# Nanobody designs against a PIN domain-containing protein from Chloroflexota

Target sequence: MMRIDVALEGVARLGVDSAPFIYYIEEHPTYLAHVAPVFLAADTAQIELVTSTITVSEVLIHPLRLGADHLRDEYLDLFLNSANLEIQSIDIDVAQRAAALRVAHNIRLPDALQIGAALHAGCTAFLTNDRQLSRVNDLRVLIVDDFDPV

Starting nanobody, numbered sequentially rather than by an antibody scheme: QVQLVETGGGLVQAGGSLRLSCAASGRTKRFVAMAWFRQAPGTEREFVALIFVNGDANYADSVKGRFVISRDNDKNMAYLQMNSLKSEDTAIYYCGASRSARADLLLDPDGYLYWGQGTQVTVSS

All structures and binding outcomes described here are computed predictions, not measurements.

## V to M at position 53 and L to Y at position 113

With V to M at position 53 (CDR2) and L to Y at position 113 (CDR3), predicted binding is weaker than for the parent sequence, here the starting nanobody. Both side chains grow, but neither sequence docks convincingly, so contacts cannot explain the decline. Both edits are dropped.

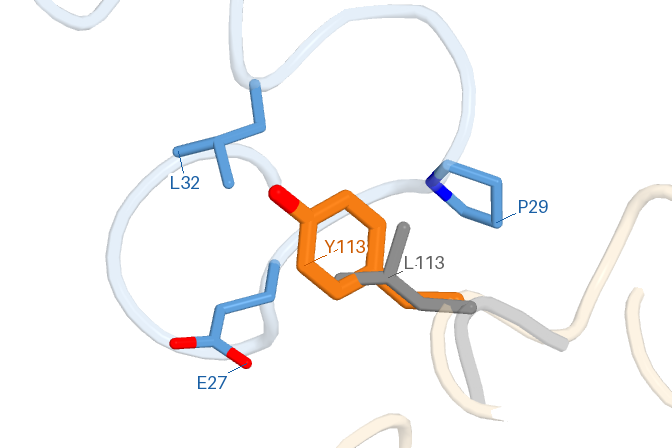
L to Y at position 113 near target E27, P29 and L32, with the old side chain gray, the new one orange and target residues blue. These views use one predicted model apiece and draw its polar contacts as dashes; the text goes by what most predictions agree on, which may be fewer bonds.

## R to W at position 99

For the variant with R to W at position 99 (CDR3), predicted affinity declines. A flexible cation becomes a bulky, neutral ring, but without a reliable pose for either sequence the cause is unclear. R99 stays.

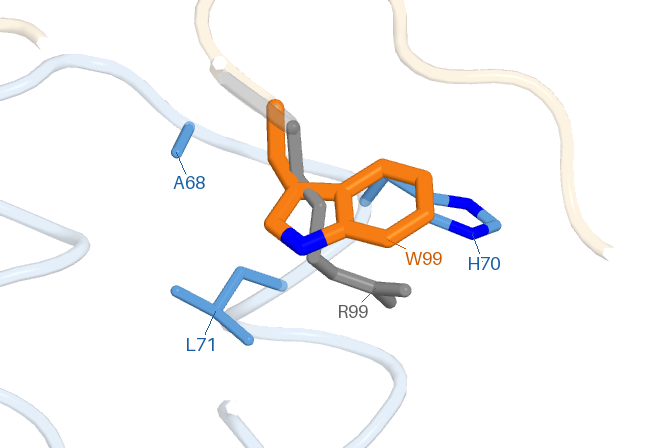
R to W at position 99, with the old binder laid onto the new pose, near target A68, H70 and L71.

## F to H at position 52 and Y to F at position 112

Should F to H at position 52 (CDR2) and Y to F at position 112 (CDR3) be made, recognition of the target is expected to deteriorate. The first adds polarity and the second removes a hydroxyl. The binder's placement remains too uncertain to interpret, and neither edit is kept.

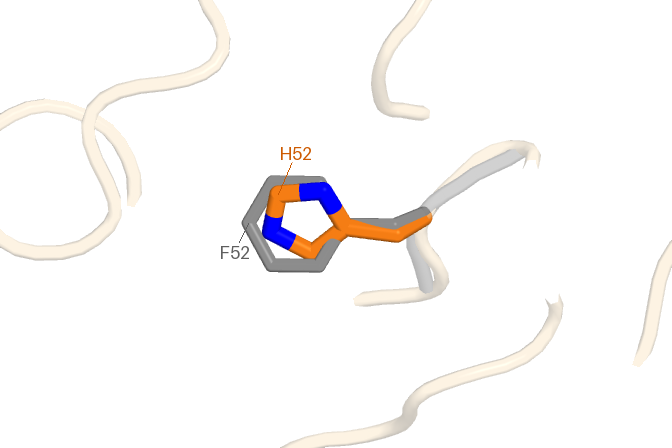
F to H at position 52, with the old binder laid onto the new pose and no target residue close enough to draw.

## R to I at position 30 and R to Y at position 102

After R to I at position 30 (CDR1) and R to Y at position 102 (CDR3), predicted affinity is far higher. A credible pose emerges, with binder I30 against target H70 and binder Y102 against target I22, E26 and H62. An aromatic ring plausibly suits this partly nonpolar helical surface better than arginine, although the design does not separate the edits. It becomes the parent sequence.

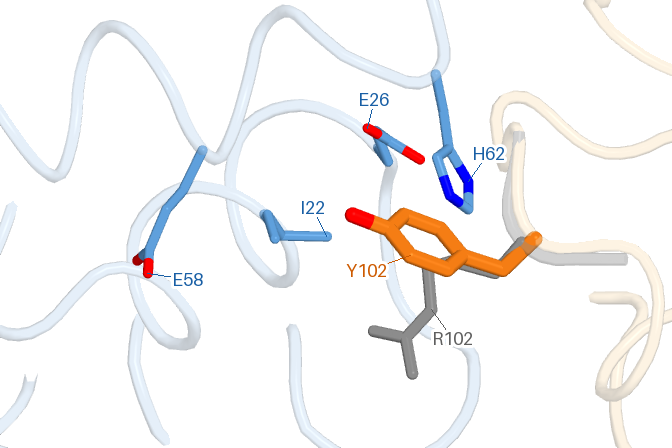
R to Y at position 102, with target I22, E26, E58 and H62.

## P to A at position 109

Compared with the parent sequence, P to A at position 109 (CDR3) gives stronger predicted binding. Neither residue keeps in touch with the target, so the gain is presumably indirect: removing proline's backbone constraint may help the loop settle. A109 is carried forward.

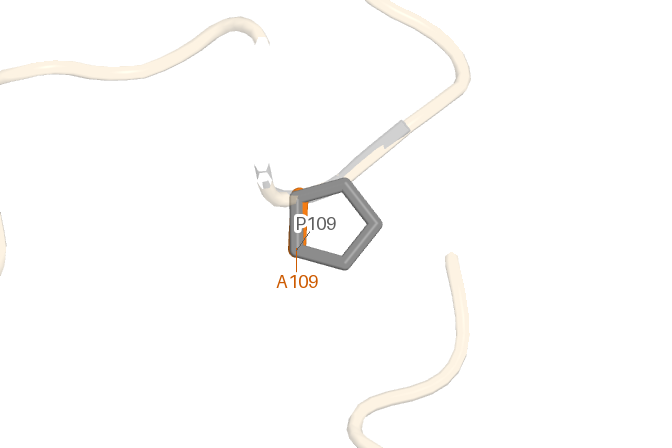
P to A at position 109, with no target residue close enough to draw.

## R to H at position 99 and G to W at position 111

For the variant with R to H at position 99 and G to W at position 111, both in CDR3, modelled affinity declines. Binder R99 forms salt bridges with target E27 and E74 and a hydrogen bond to the backbone of I25. The shorter, mostly neutral H99 retains only the packing against target E26 and E27.

Binder W111 rests on target H28 and P29, where glycine only grazed P29. Binder K29 also gains a salt bridge to target E74, and binder S100 a hydrogen bond to target E26. These additions may fail to replace arginine's network, though tryptophan could carry its own cost. Neither edit is retained.

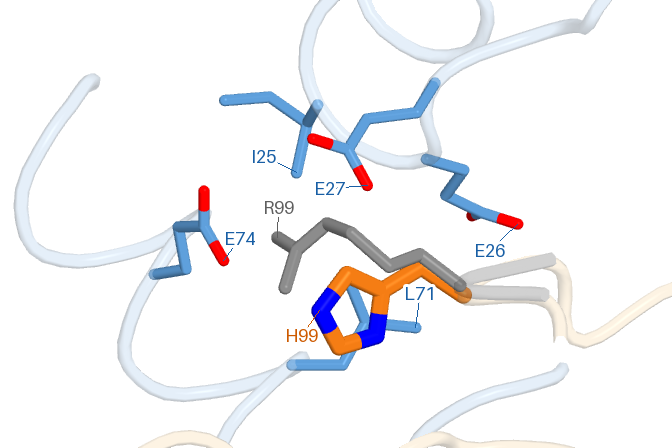
R to H at position 99, with target I25, E26, E27, L71 and E74.

## A to E at position 101 and Y to R at position 102

Should A to E at position 101 and Y to R at position 102 be made in CDR3, predicted recognition deteriorates sharply. In the parent sequence, A101 touches target H62 and hydrogen-bonds through its backbone to target E26. The variant has no dependable pose. Placing a carboxylate beside E26, losing the Y102 ring, or both could be responsible. The edits are discarded.

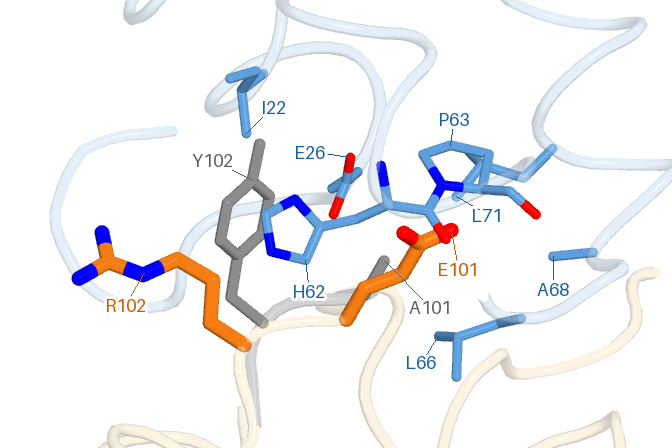
A to E at position 101 and Y to R at position 102, laid onto the earlier design's pose, with target I22, E26, H62, P63, L66, A68 and L71.

## D to F at position 110

After D to F at position 110 (CDR3), computed affinity is far lower. Both residues merely brush target P29, and binder S100 even gains a hydrogen bond to target E26, so the contacts do not explain the loss. D110, which may support the loop's shape, stays.

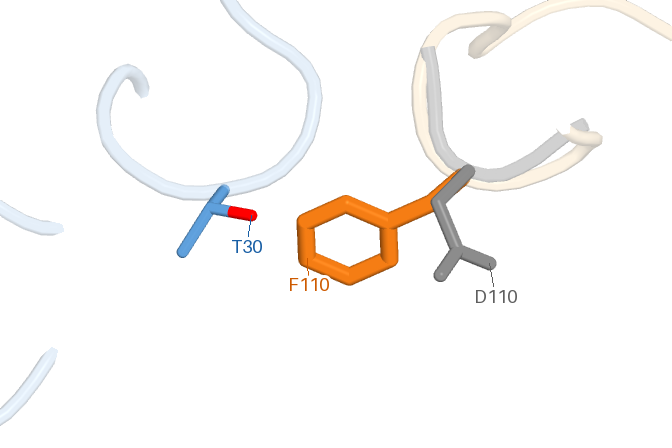
D to F at position 110, with target T30.

## I to K at position 30 and V to T at position 32

Against the parent sequence, I to K at position 30 with V to T at position 32, both in CDR1, gives stronger predicted binding. Binder K30 lies against target H70, as isoleucine did. Binder T32 keeps valine's contact with target L71 while also packing against and hydrogen-bonding to H70. Adding a hydroxyl without adding bulk is a plausible benefit, though lysine may contribute too. Both edits enter the parent sequence.

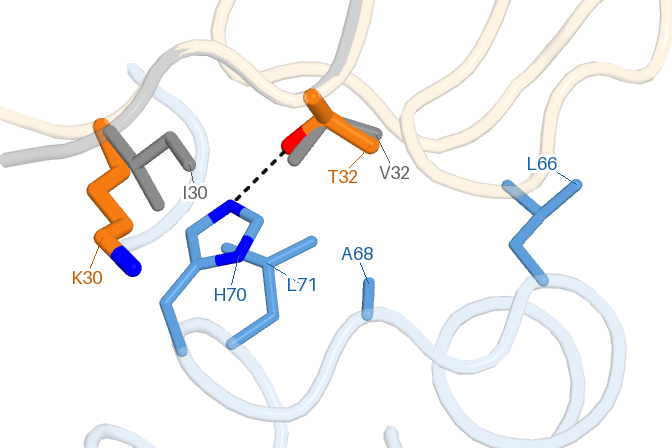
V to T at position 32 and I to K at position 30, with target L66, A68, H70 and L71.

## Y to S at position 102

For the variant with Y to S at position 102, predicted affinity declines. Serine makes no lasting contact, whereas tyrosine covers target I22, E26 and H62. This isolated edit suggests that the ring's broad surface matters, and Y102 is retained.

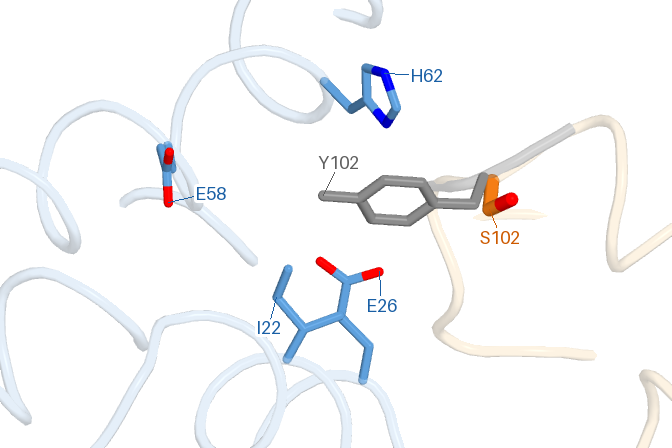
Y to S at position 102, with target I22, E26, E58 and H62.

## T to H at position 32

Should T to H at position 32 be made, recognition is predicted to deteriorate greatly. Threonine's contacts with target H70 and L71 give way to an uncertain pose, perhaps because the imidazole is too large for this site. T32 remains.

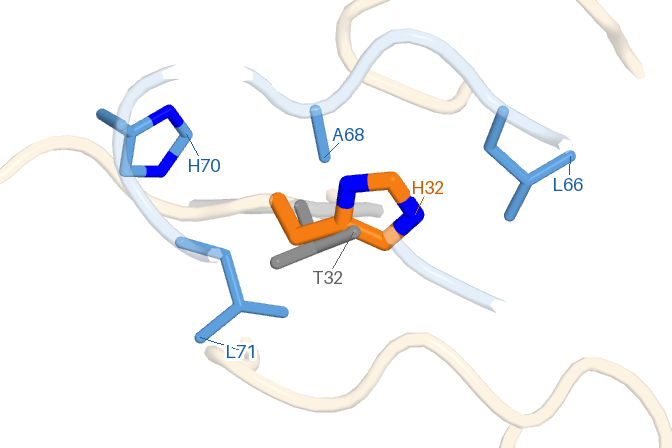
T to H at position 32, with target L66, A68, H70 and L71.

## S to N at position 100 and G to E at position 111

After S to N at position 100 and G to E at position 111, both in CDR3, modelled affinity is much lower. Asparagine, like serine, only skims target E26. Glutamate brushes target H28 as well as P29, while binder L113 loses its packing against target E27. Replacing glycine may distort the loop, or the added charge may disfavor this acidic region, but neither edit is tested alone. Both are dropped.

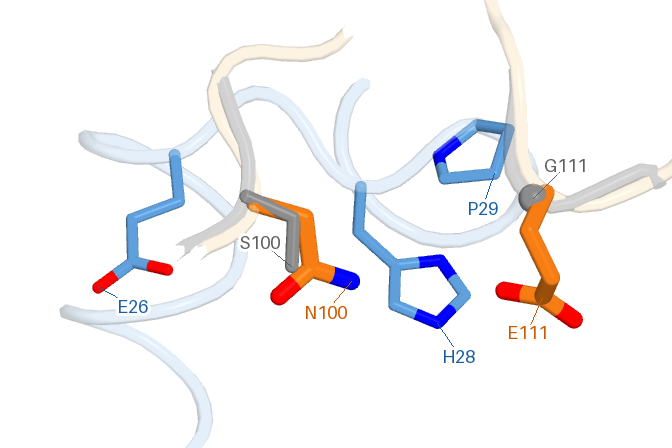
G to E at position 111 and S to N at position 100, with target E26, H28 and P29.

## T to Y at position 32

Relative to the parent sequence, T to Y at position 32 gives far weaker predicted binding. Tyrosine packs against target A68, H70 and L71 and hydrogen-bonds to E74 and the L71 backbone, but loses threonine's hydrogen bond to H70. Its wider reach evidently does not help, possibly because the ring strains the fit. The edit is not kept.

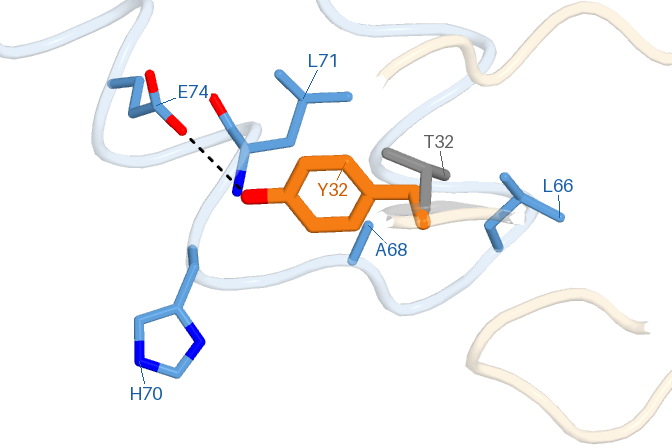
T to Y at position 32, with target L66, A68, H70, L71 and E74.

## T to Q at position 32 and L to F at position 105

For the variant with T to Q at position 32 and L to F at position 105 (CDR3), predicted affinity declines steeply. Binder Q32 touches target L71 but loses H70. Binder F105 settles on target H28, where leucine only grazed H28 and P29, and binder S100 gains a hydrogen bond to target E26. The result fits the poor showing of other large residues at position 32, although F105 may share responsibility. Neither edit is adopted.

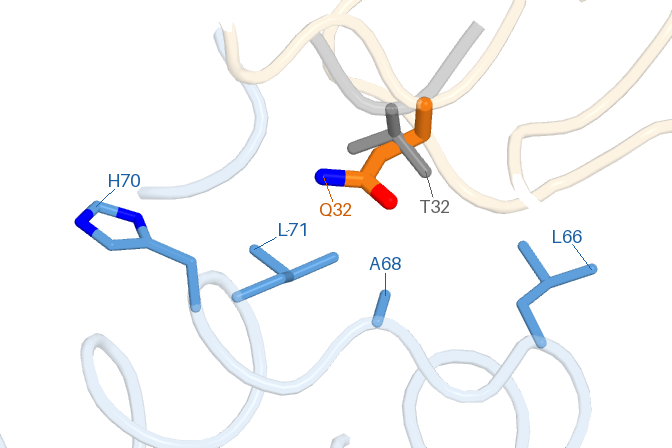
T to Q at position 32, with target L66, A68, H70 and L71.

## A to T at position 101 and Y to F at position 114

Should A to T at position 101 and Y to F at position 114 be made in CDR3, predicted recognition continues essentially unaltered. Binder T101 keeps alanine's contacts, adds hydrogen bonds to target E26 and H62, and extends its packing to E26, P63 and L66. Binder L105 also comes to rest on target P29.

Lacking the hydroxyl, however, binder F114 loses the hydrogen bond to target E27. Binder K29 loses its salt bridge to E27, and binder Y102 its packing on E26. Gains and losses may cancel, and the parent sequence stands.

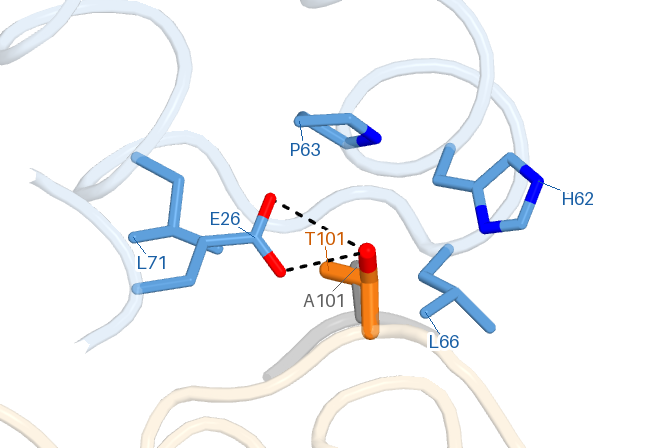
A to T at position 101, with target E26, H62, P63, L66 and L71.

## The final design and what the target favors

The best design overall carries R to K at position 30, V to T at position 32, R to Y at position 102 and P to A at position 109. It has a confidently modelled interface and is predicted to bind far better than the starting nanobody.

Final sequence: QVQLVETGGGLVQAGGSLRLSCAASGRTKKFTAMAWFRQAPGTEREFVALIFVNGDANYADSVKGRFVISRDNDKNMAYLQMNSLKSEDTAIYYCGASRSAYADLLLDADGYLYWGQGTQVTVSS

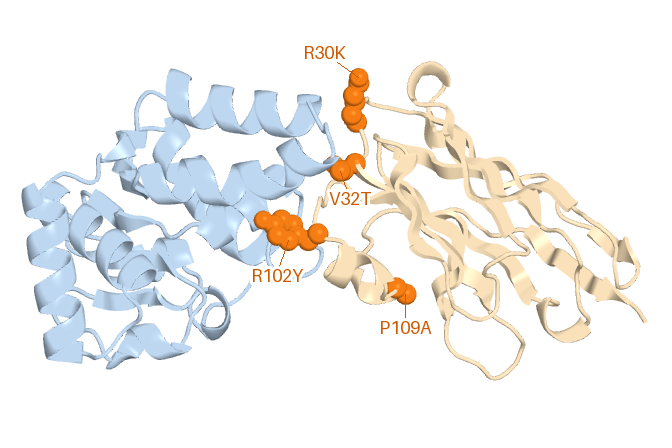
The whole final complex, with the target pale blue, the binder pale orange and side chains that differ from the start as orange spheres.

The predictions favor an aromatic residue at binder position 102, covering target I22, E26 and H62, next to a small, uncharged residue at position 101. They also favor cations and hydrogen-bond donors facing the target's acidic residues: binder R99 bridges E27 and E74, while binder K29 and Y114 engage E27.

At target H70 and L71, the preferred partner is a compact threonine at binder position 32, with binder K30 also resting on H70. Binder F52 and N54 against target L66, V53 against A68, and L113 against E27 and P29 complete the interface, though none is edited in isolation. Away from the target surface, alanine is favored over proline at binder position 109.

The predictions argue against enlarging binder position 32, shrinking Y102 to serine, replacing R99 with a ring, or exchanging D110 for phenylalanine. Designs that replace G111 or put glutamate at position 101 also fare worse, though only as paired edits. Throughout, a side chain that reaches more of the target is not necessarily predicted to bind it better.